Biochemist: The target is an ArnR1-like winged helix-turn-helix domain-containing protein from TACK group archaea: MMEEQLKVLKAMSEITSRVDMNTFAHKVGIDTSQTLQCMQELVSSGFIKKVGGGYAITKKGQIILKAIKPLQKENEFHFYTGLGKPTGFSAESLKDFYEIVKRVAPESLDFHLYRGDFENWSIAVLKDATIAKEIASLKVECIKGEELRQRILKAIATRYGF

The starting binder is a nanobody, numbered sequentially rather than by an antibody scheme: DVQLVESGGGLVQPGGSLRLSCAASGFTISDYSMGWFRQAPGKEREFIGTIFLVGGNKWYAVSEKGRFTISRDNSKNTLYLQMNSLRPEDTAVYYCARLPPNGLDHYGAYWGQGTLVTVSS

Modelled complex:
Amino acid sequence: MMEEQLKVLKAMSEITSRVDMNTFAHKVGIDTSQTLQCMQELVSSGFIKKVGGGYAITKKGQIILKAIKPLQKENEFHFYTGLGKPTGFSAESLKDFYEIVKRVAPESLDFHLYRGDFENWSIAVLKDATIAKEIASLKVECIKGEELRQRILKAIATRYGF
Amino acid sequence: DVQLVESGGGLVQPGGSLRLSCAASGFTISDYSMGWFRQAPGKEREFIGTIFLVGGNKWYAVSEKGRFTISRDNSKNTLYLQMNSLRPEDTAVYYCARLPPNGLDHYGAYWGQGTLVTVSS
Repeated sequence: MMEEQLKVLKAMSEITSRVDMNTFAHKVGIDTSQTLQCMQELVSSGFIKKVGGGYAITKKGQIILKAIKPLQKENEFHFYTGLGKPTGFSAESLKDFYEIVKRVAPESLDFHLYRGDFENWSIAVLKDATIAKEIASLKVECIKGEELRQRILKAIATRYGF
Repeated sequence: DVQLVESGGGLVQPGGSLRLSCAASGFTISDYSMGWFRQAPGKEREFIGTIFLVGGNKWYAVSEKGRFTISRDNSKNTLYLQMNSLRPEDTAVYYCARLPPNGLDHYGAYWGQGTLVTVSS
């Protein structure tokens, strides 16, 4: 999903009353024709659907919105490579977590997976037992390093449509 | 109010055993990851281990392999630390804590007041 499509989808989730397209596009911060194109793409991708005189966000759309929603401070994921060895990376959303997993030292991924941190966070913060179970299976398979990075990224991308 | 009250500390001989308790109030311990830490005189607080929210899975710092066991009794809202084969180096104030989701750093943790364990002849 392109960044502009996410901006449109997020703005749709925040409106509480019907607004015309020009007013909506102004709130998104992109021109009206680009906004309409994004909405058509969101419909064809299944993130929103036409209902009556407007649009509704689908289950698929709500999953992505959950992924970009900022986390409360106490629920952020702080990446370490070991006890007392912080990386300085902190995930402030699931999307941010995904982006950090692309870049963080592979030792951090090994540390957190085998300690059980990723599984615990997925249940406690994301409320997503499906992704937690898939991540836990990587521990059983003894996957480490760059292979672990790719498997985590694939699992999240498949689950959340990144 | 969140409260954690540690108990069960005291004087014990080397090679002995001791069971620490941590009574929690103001929250349900099964809803959070919980941990034990200790602080020896003149040293930084040291992480002992965690019992995770998910399935009661446990993780221990490498130095404590096989000697210490974390458990909890959800019906009593109480966390335990069983310490076996105690050594003089285990002398410290022991703290229980309610931990943030990744359970590693004390960031956002709630602490008890601690209980003193002295291992001496």

Where do they meet?

Structural biologist: At a mostly helical site. The binder's CDR2 lies against target R115, N120 and A124, while CDR3 also reaches target F77, H78 and Y80. Every structure and binding outcome here is computed, not measured.

Biochemist: CDR2's F52 rests against target R115 and N120. Give me a call on F52->Y: keep, cut, or indifferent?

Structural biologist: Keep; predicted binding improves, making this the baseline, our best design so far. The ring retains its packing, adds target G116, and hydrogen-bonds to R115 and D117. The hydroxyl probably satisfies polar groups that phenylalanine cannot.

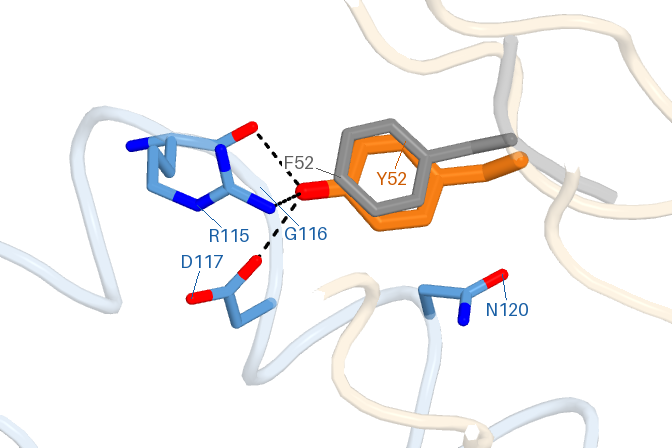
F52->Y, with the old side chain gray, the new one orange, and target R115, G116, D117 and N120 blue. Dashes in these pictures mark polar contacts in a single prediction; the discussion ignores those that don't recur across predictions.

Biochemist: CDR3's H106 touches target Y80 and P86, its backbone hydrogen-bonding to Y80. Is H106->V going to bind worse?

Structural biologist: Yes, worse, as modelled. Valine makes no lasting contact, and binder Y107 leaves target Y80. A short, branched side chain may not reach this surface.

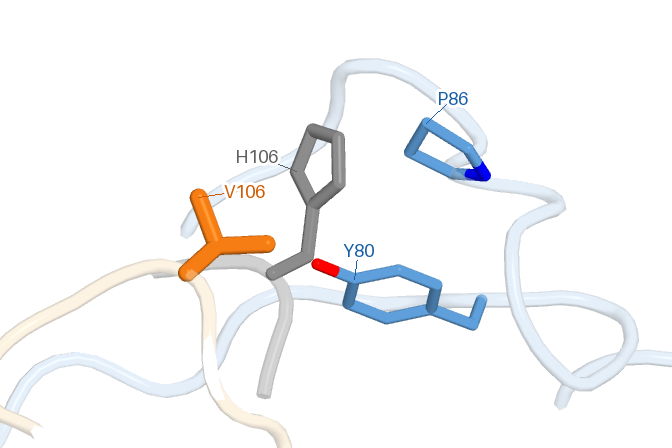
H106->V beside target Y80 and P86.

Biochemist: Next door, Y107 lies against target H78 and Y80. Is Y107->R a help, a hindrance, or neither?

Structural biologist: A predicted hindrance. Arginine hydrogen-bonds to target Y80, but the loop's contacts shift, gaining E74 and E76 while losing F111 and the H78 backbone. The aromatic ring may help position CDR3.

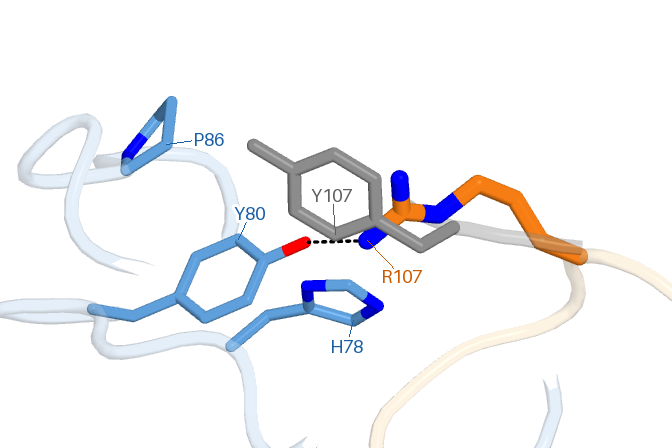
Y107->R near target H78, Y80 and P86.

Biochemist: CDR3's N102 touches target F77 and hydrogen-bonds to the H78 backbone. Does N102->D bind less or more avidly than the baseline?

Structural biologist: More avidly, by prediction, so D102 joins Y52 in the baseline. Both contacts survive, and D102 and binder H106 each gain a hydrogen bond to target H78. A carboxylate plausibly suits that histidine better than an amide does.

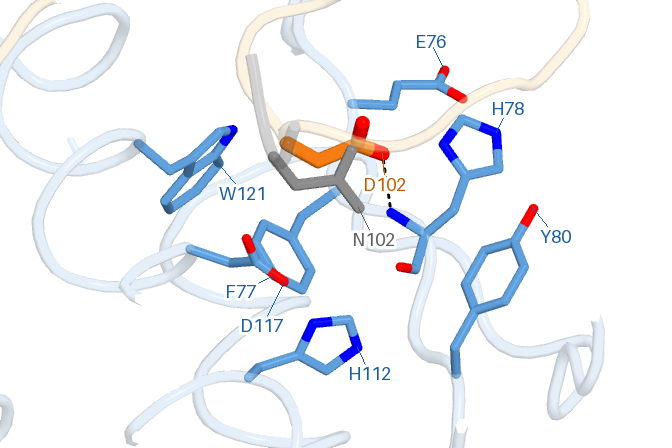
N102->D among target F77, H78, Y80 and H112.

Biochemist: CDR2's W59 covers target L83 and R115, and the backbone of CDR3's G103 hydrogen-bonds to that arginine. Does W59->D + G103->Y retain less affinity?

Structural biologist: Yes, far less is predicted, and no reliable bound arrangement emerges. Removing a broad ring or crowding the loop could be responsible; this trial cannot separate them.

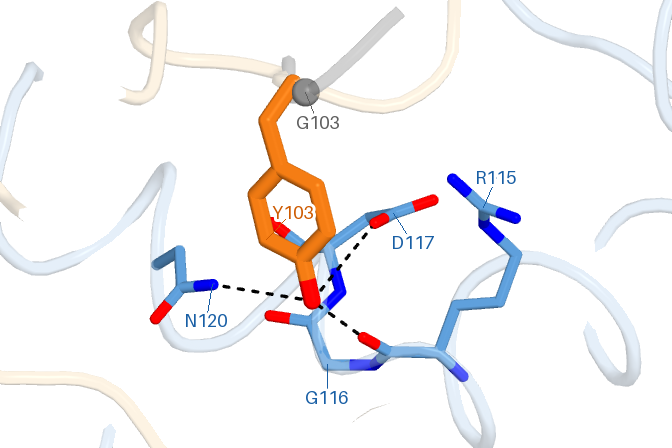
G103->Y near target R115, G116, D117 and N120.

Biochemist: Take W59 alone, over target L83 and R115. Is W59->Y one to keep or cut, or are you indifferent?

Structural biologist: Cut; computed binding worsens. Tyrosine still meets target R115 but misses L83, and the binder's framework residue F47 loses target R115. Tryptophan's larger surface seems necessary to span both.

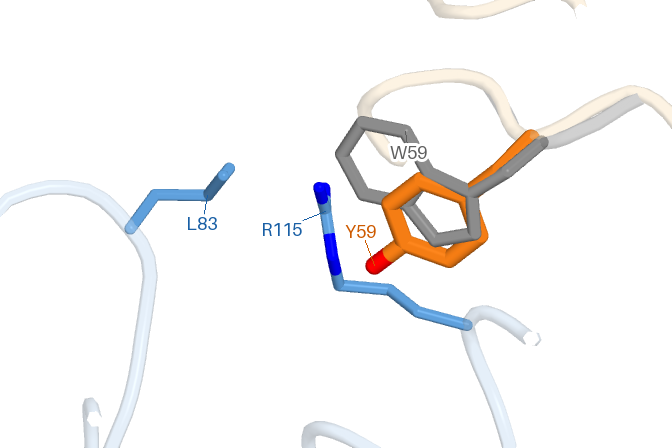
W59->Y beside target L83 and R115.

Biochemist: CDR3's L104 nestles among target Y80, F111, H112 and R115. Will L104->P bind worse?

Structural biologist: Yes, far worse in the prediction. Proline only grazes target R115, and binder H106 loses its hydrogen bond to target H78. It probably leaves the aromatic pocket unfilled while constraining the backbone.

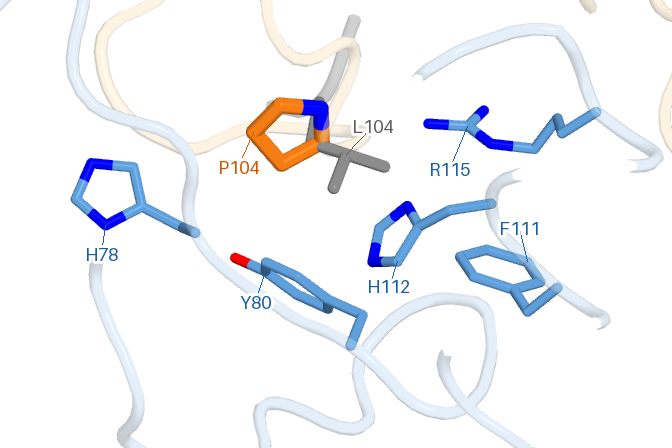
L104->P among target Y80, F111, H112 and R115.

Biochemist: CDR3's P101 touches target V125, its backbone bonding to N120. Binder Y107 now contacts target K73 and H78. Your verdict on P101->E + Y107->F?

Structural biologist: A large predicted hindrance, with no dependable placement of the binder. Glutamate might be repelled by target E74 and E76, and phenylalanine lacks a hydroxyl for bonding to H78, but neither replacement can be blamed alone.

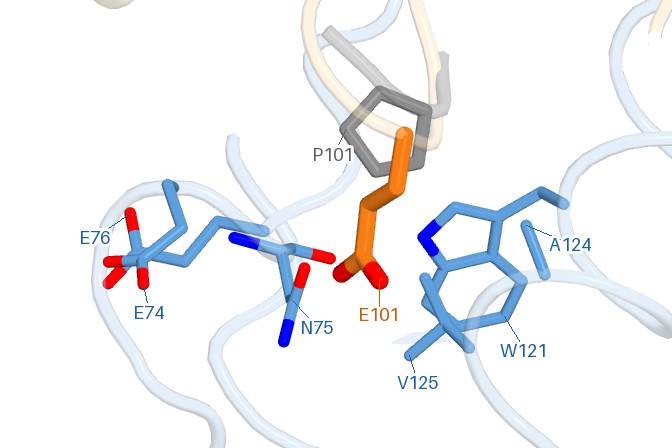
P101->E, laid onto the earlier design's pose, near target E74, E76, W121 and V125.

Biochemist: Back to G103 and its backbone bond to target R115. Does G103->D bind less or more avidly?

Structural biologist: Much less avidly, by prediction. The complex is too uncertain to read contacts from, but this turn may need glycine's small size or backbone freedom.

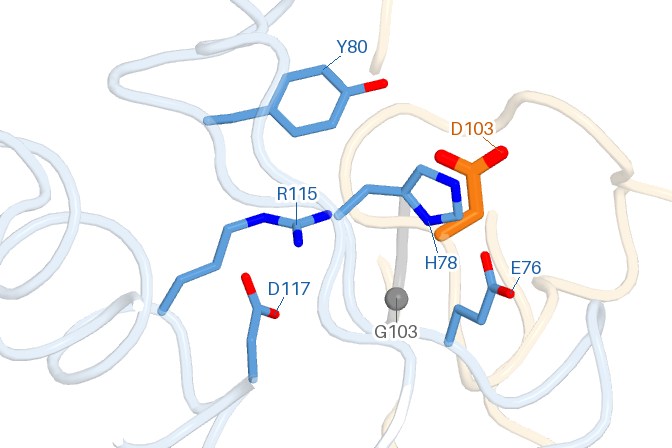
G103->D, laid onto the earlier design's pose, near target H78, R115 and D117.

Biochemist: Binder H106 now packs against target H78 and hydrogen-bonds to it. Does H106->D retain less affinity than the baseline?

Structural biologist: Yes, far less, as computed. Aspartate bonds to target Y80 instead, while binder Y107 and V54 lose hydrogen bonds to target H78 and N120, respectively. With D102 nearby, a second negative charge may unsettle the loop.

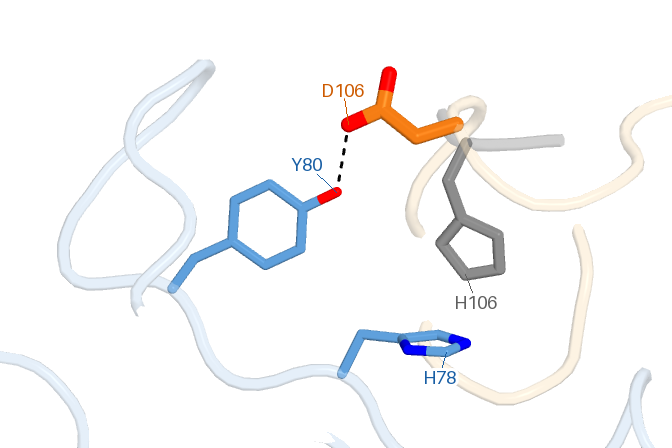
H106->D beside target H78 and Y80.

Biochemist: CDR2's N57 only brushes target E119. Your call on N57->Y?

Structural biologist: Indifferent; predicted binding is about flat, and the baseline stands. Tyrosine settles against target G116, but that contact apparently adds little.

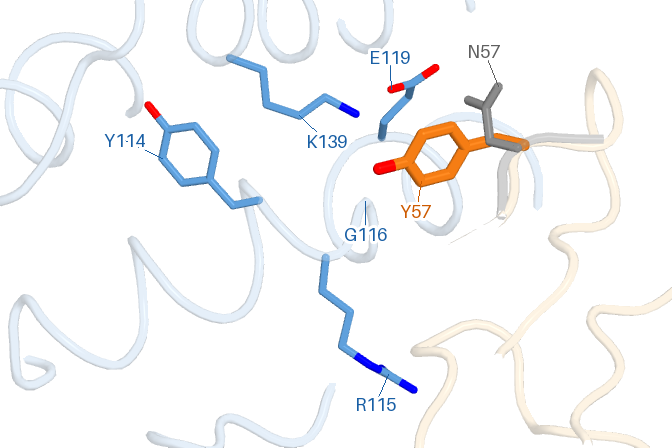
N57->Y near target Y114, G116 and E119.

Biochemist: Binder P101 meets target N120 and V125, and binder L104 fills the aromatic pocket. Is P101->K + L104->I going to bind worse?

Structural biologist: Yes, it is expected to be far worse. K101 adds contacts with target E74 and A124, but I104 misses target F111 and R115, and binder H106 and Y107 lose their bonds to target H78. Either replacement could be distorting the loop.

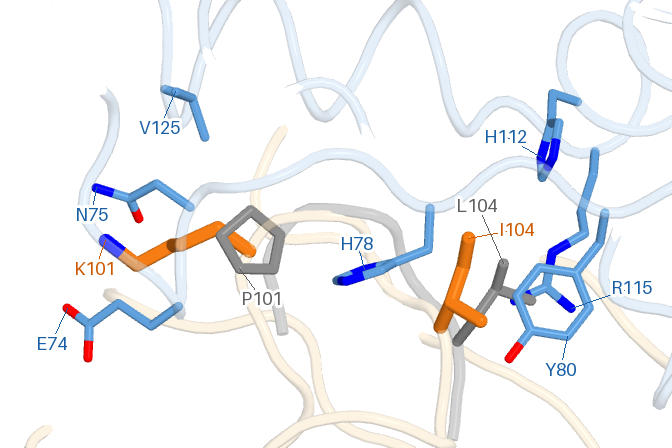
P101->K + L104->I among target E74, Y80, H112, R115 and V125.

Biochemist: Binder Y52 hydrogen-bonds to target R115 and D117 and lies over G116 and N120. Does Y52->M help, hinder, or neither?

Structural biologist: It greatly hinders modelled binding, leaving no convincing complex. Flexible methionine has neither the flat ring nor the hydroxyl that seem to suit this spot.

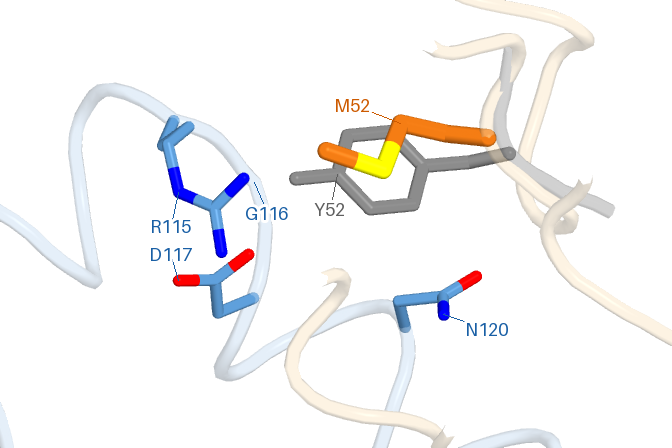
Y52->M beside target R115, G116, D117 and N120.

Biochemist: Binder Y52 and G103 both hydrogen-bond to target R115. Does Y52->W + G103->P bind less or more avidly?

Structural biologist: Far less avidly, the prediction says, and the binder's position is unresolved. Tryptophan may be too bulky, or proline too restrictive; their effects are entangled here.

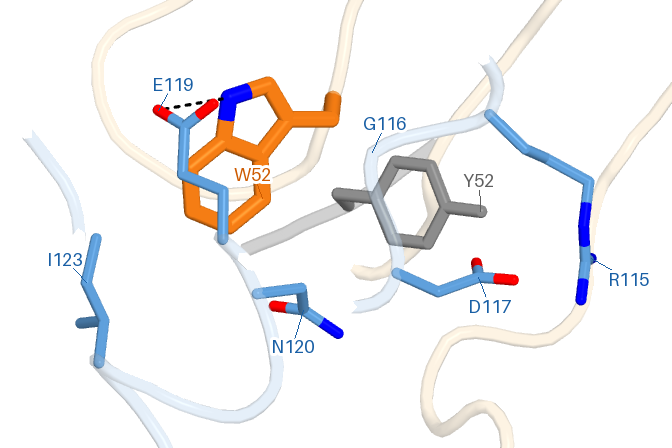
Y52->W near target R115, D117, N120 and I123.

Biochemist: G103 meets target R115 through its backbone alone. Does G103->R retain less affinity?

Structural biologist: Yes, far less is expected, with no trustworthy bound structure. Since both charges fare badly, the likelier problem is having a side chain here at all.

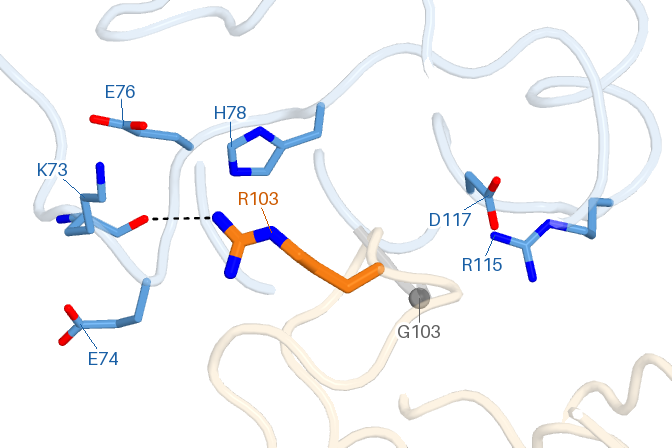
G103->R near target E74, E76, R115 and D117.

Biochemist: Binder D102 and H106 both hydrogen-bond to target H78. Keep, cut, or indifferent on D102->N + H106->D?

Structural biologist: Indifferent; computed binding is roughly level, so the baseline stays. N102 holds target F77 and the H78 backbone, while D106 packs against target Y80 and bonds to it through backbone and side chain. H106->D alone is very costly, so its effect depends on position 102. The loop seems to accept either aspartate, but not both.

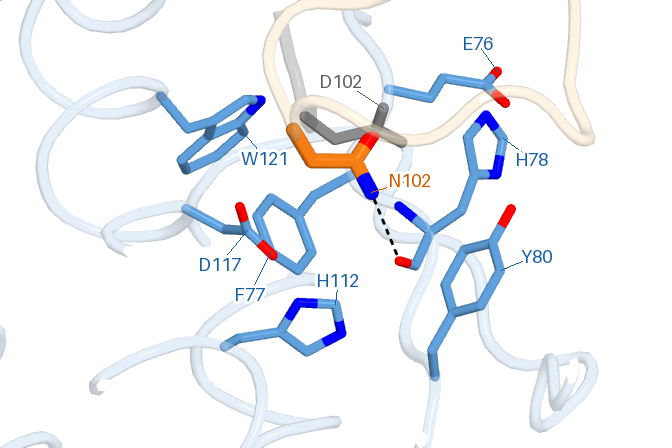
D102->N among target F77, H78, Y80 and H112.

Biochemist: CDR1's S33 hydrogen-bonds to target N120, and binder N57 hardly reaches target E119. Will S33->T + N57->L bind worse?

Structural biologist: No, better by prediction, and both enter the baseline. Threonine keeps the bond to target N120, while leucine lies against G116 and E119. That added packing may help, though neither replacement is tested alone.

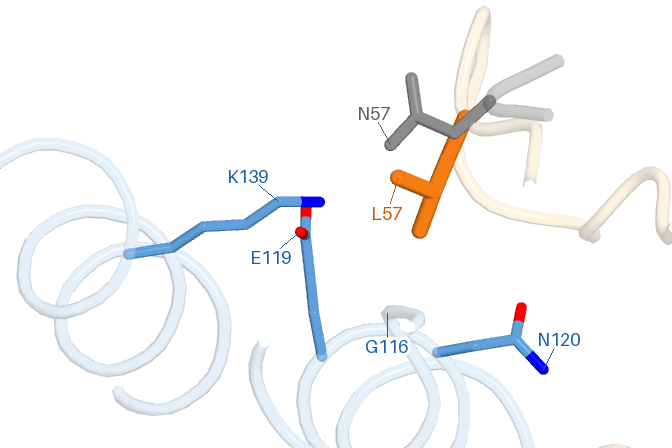
N57->L near target G116, E119, N120 and K139.

Biochemist: Binder P101 still touches target V125 and bonds to N120. Your verdict on P101->I?

Structural biologist: A large hindrance, as modelled. Isoleucine keeps those contacts and adds target N75, W121 and A124. Elsewhere, the binder loses F47's contact with target L83, D102's with target F77, and Y52's bond to the target R115 backbone. Proline's rigidity probably matters more than extra local packing.

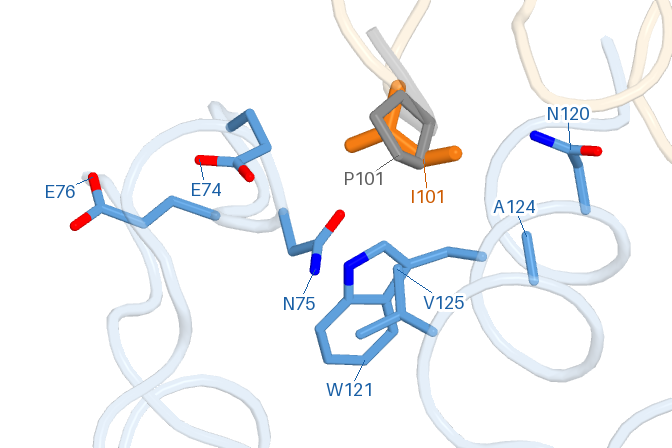
P101->I among target N75, N120, W121, A124 and V125.

Biochemist: Which design comes out best overall?

Structural biologist: The one carrying S33->T + F52->Y + N57->L + N102->D. It is predicted to bind far better than the start, with moderate confidence in its interface. Its sequence is: DVQLVESGGGLVQPGGSLRLSCAASGFTISDYTMGWFRQAPGKEREFIGTIYLVGGLKWYAVSEKGRFTISRDNSKNTLYLQMNSLRPEDTAVYYCARLPPDGLDHYGAYWGQGTLVTVSS

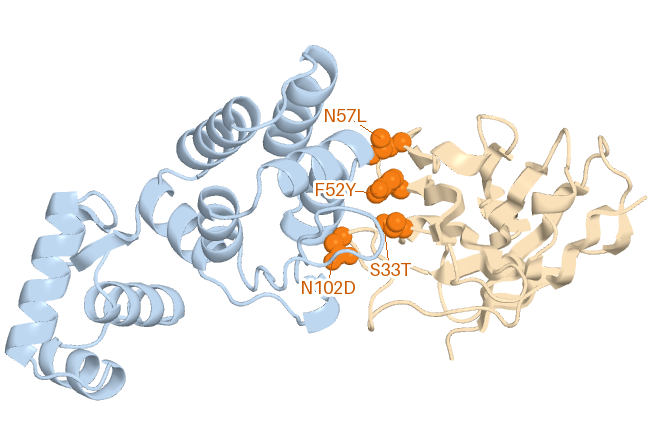
The whole final complex, target pale blue and binder pale orange, with side chains that differ from the start as orange spheres.

Biochemist: So what does this target want from a binder?

Structural biologist: The predictions favor a hold on two neighboring patches. Around target R115 to N120, they favor tyrosine at binder position 52 for packing and hydrogen bonds, and tryptophan at 59 to span target L83 and R115. A small hydroxyl-bearing threonine at 33, paired with leucine at 57, also suits this patch.

Around target H78 and Y80, they favor a CDR3 shaped by P101 and G103, with L104 filling the aromatic pocket and Y107 alongside. D102 with H106 engages target H78, and N102 with D106 does about as well. They argue against aspartates at both positions, side chains at 103, smaller residues at 59, and giving up proline at 101, even for more contacts.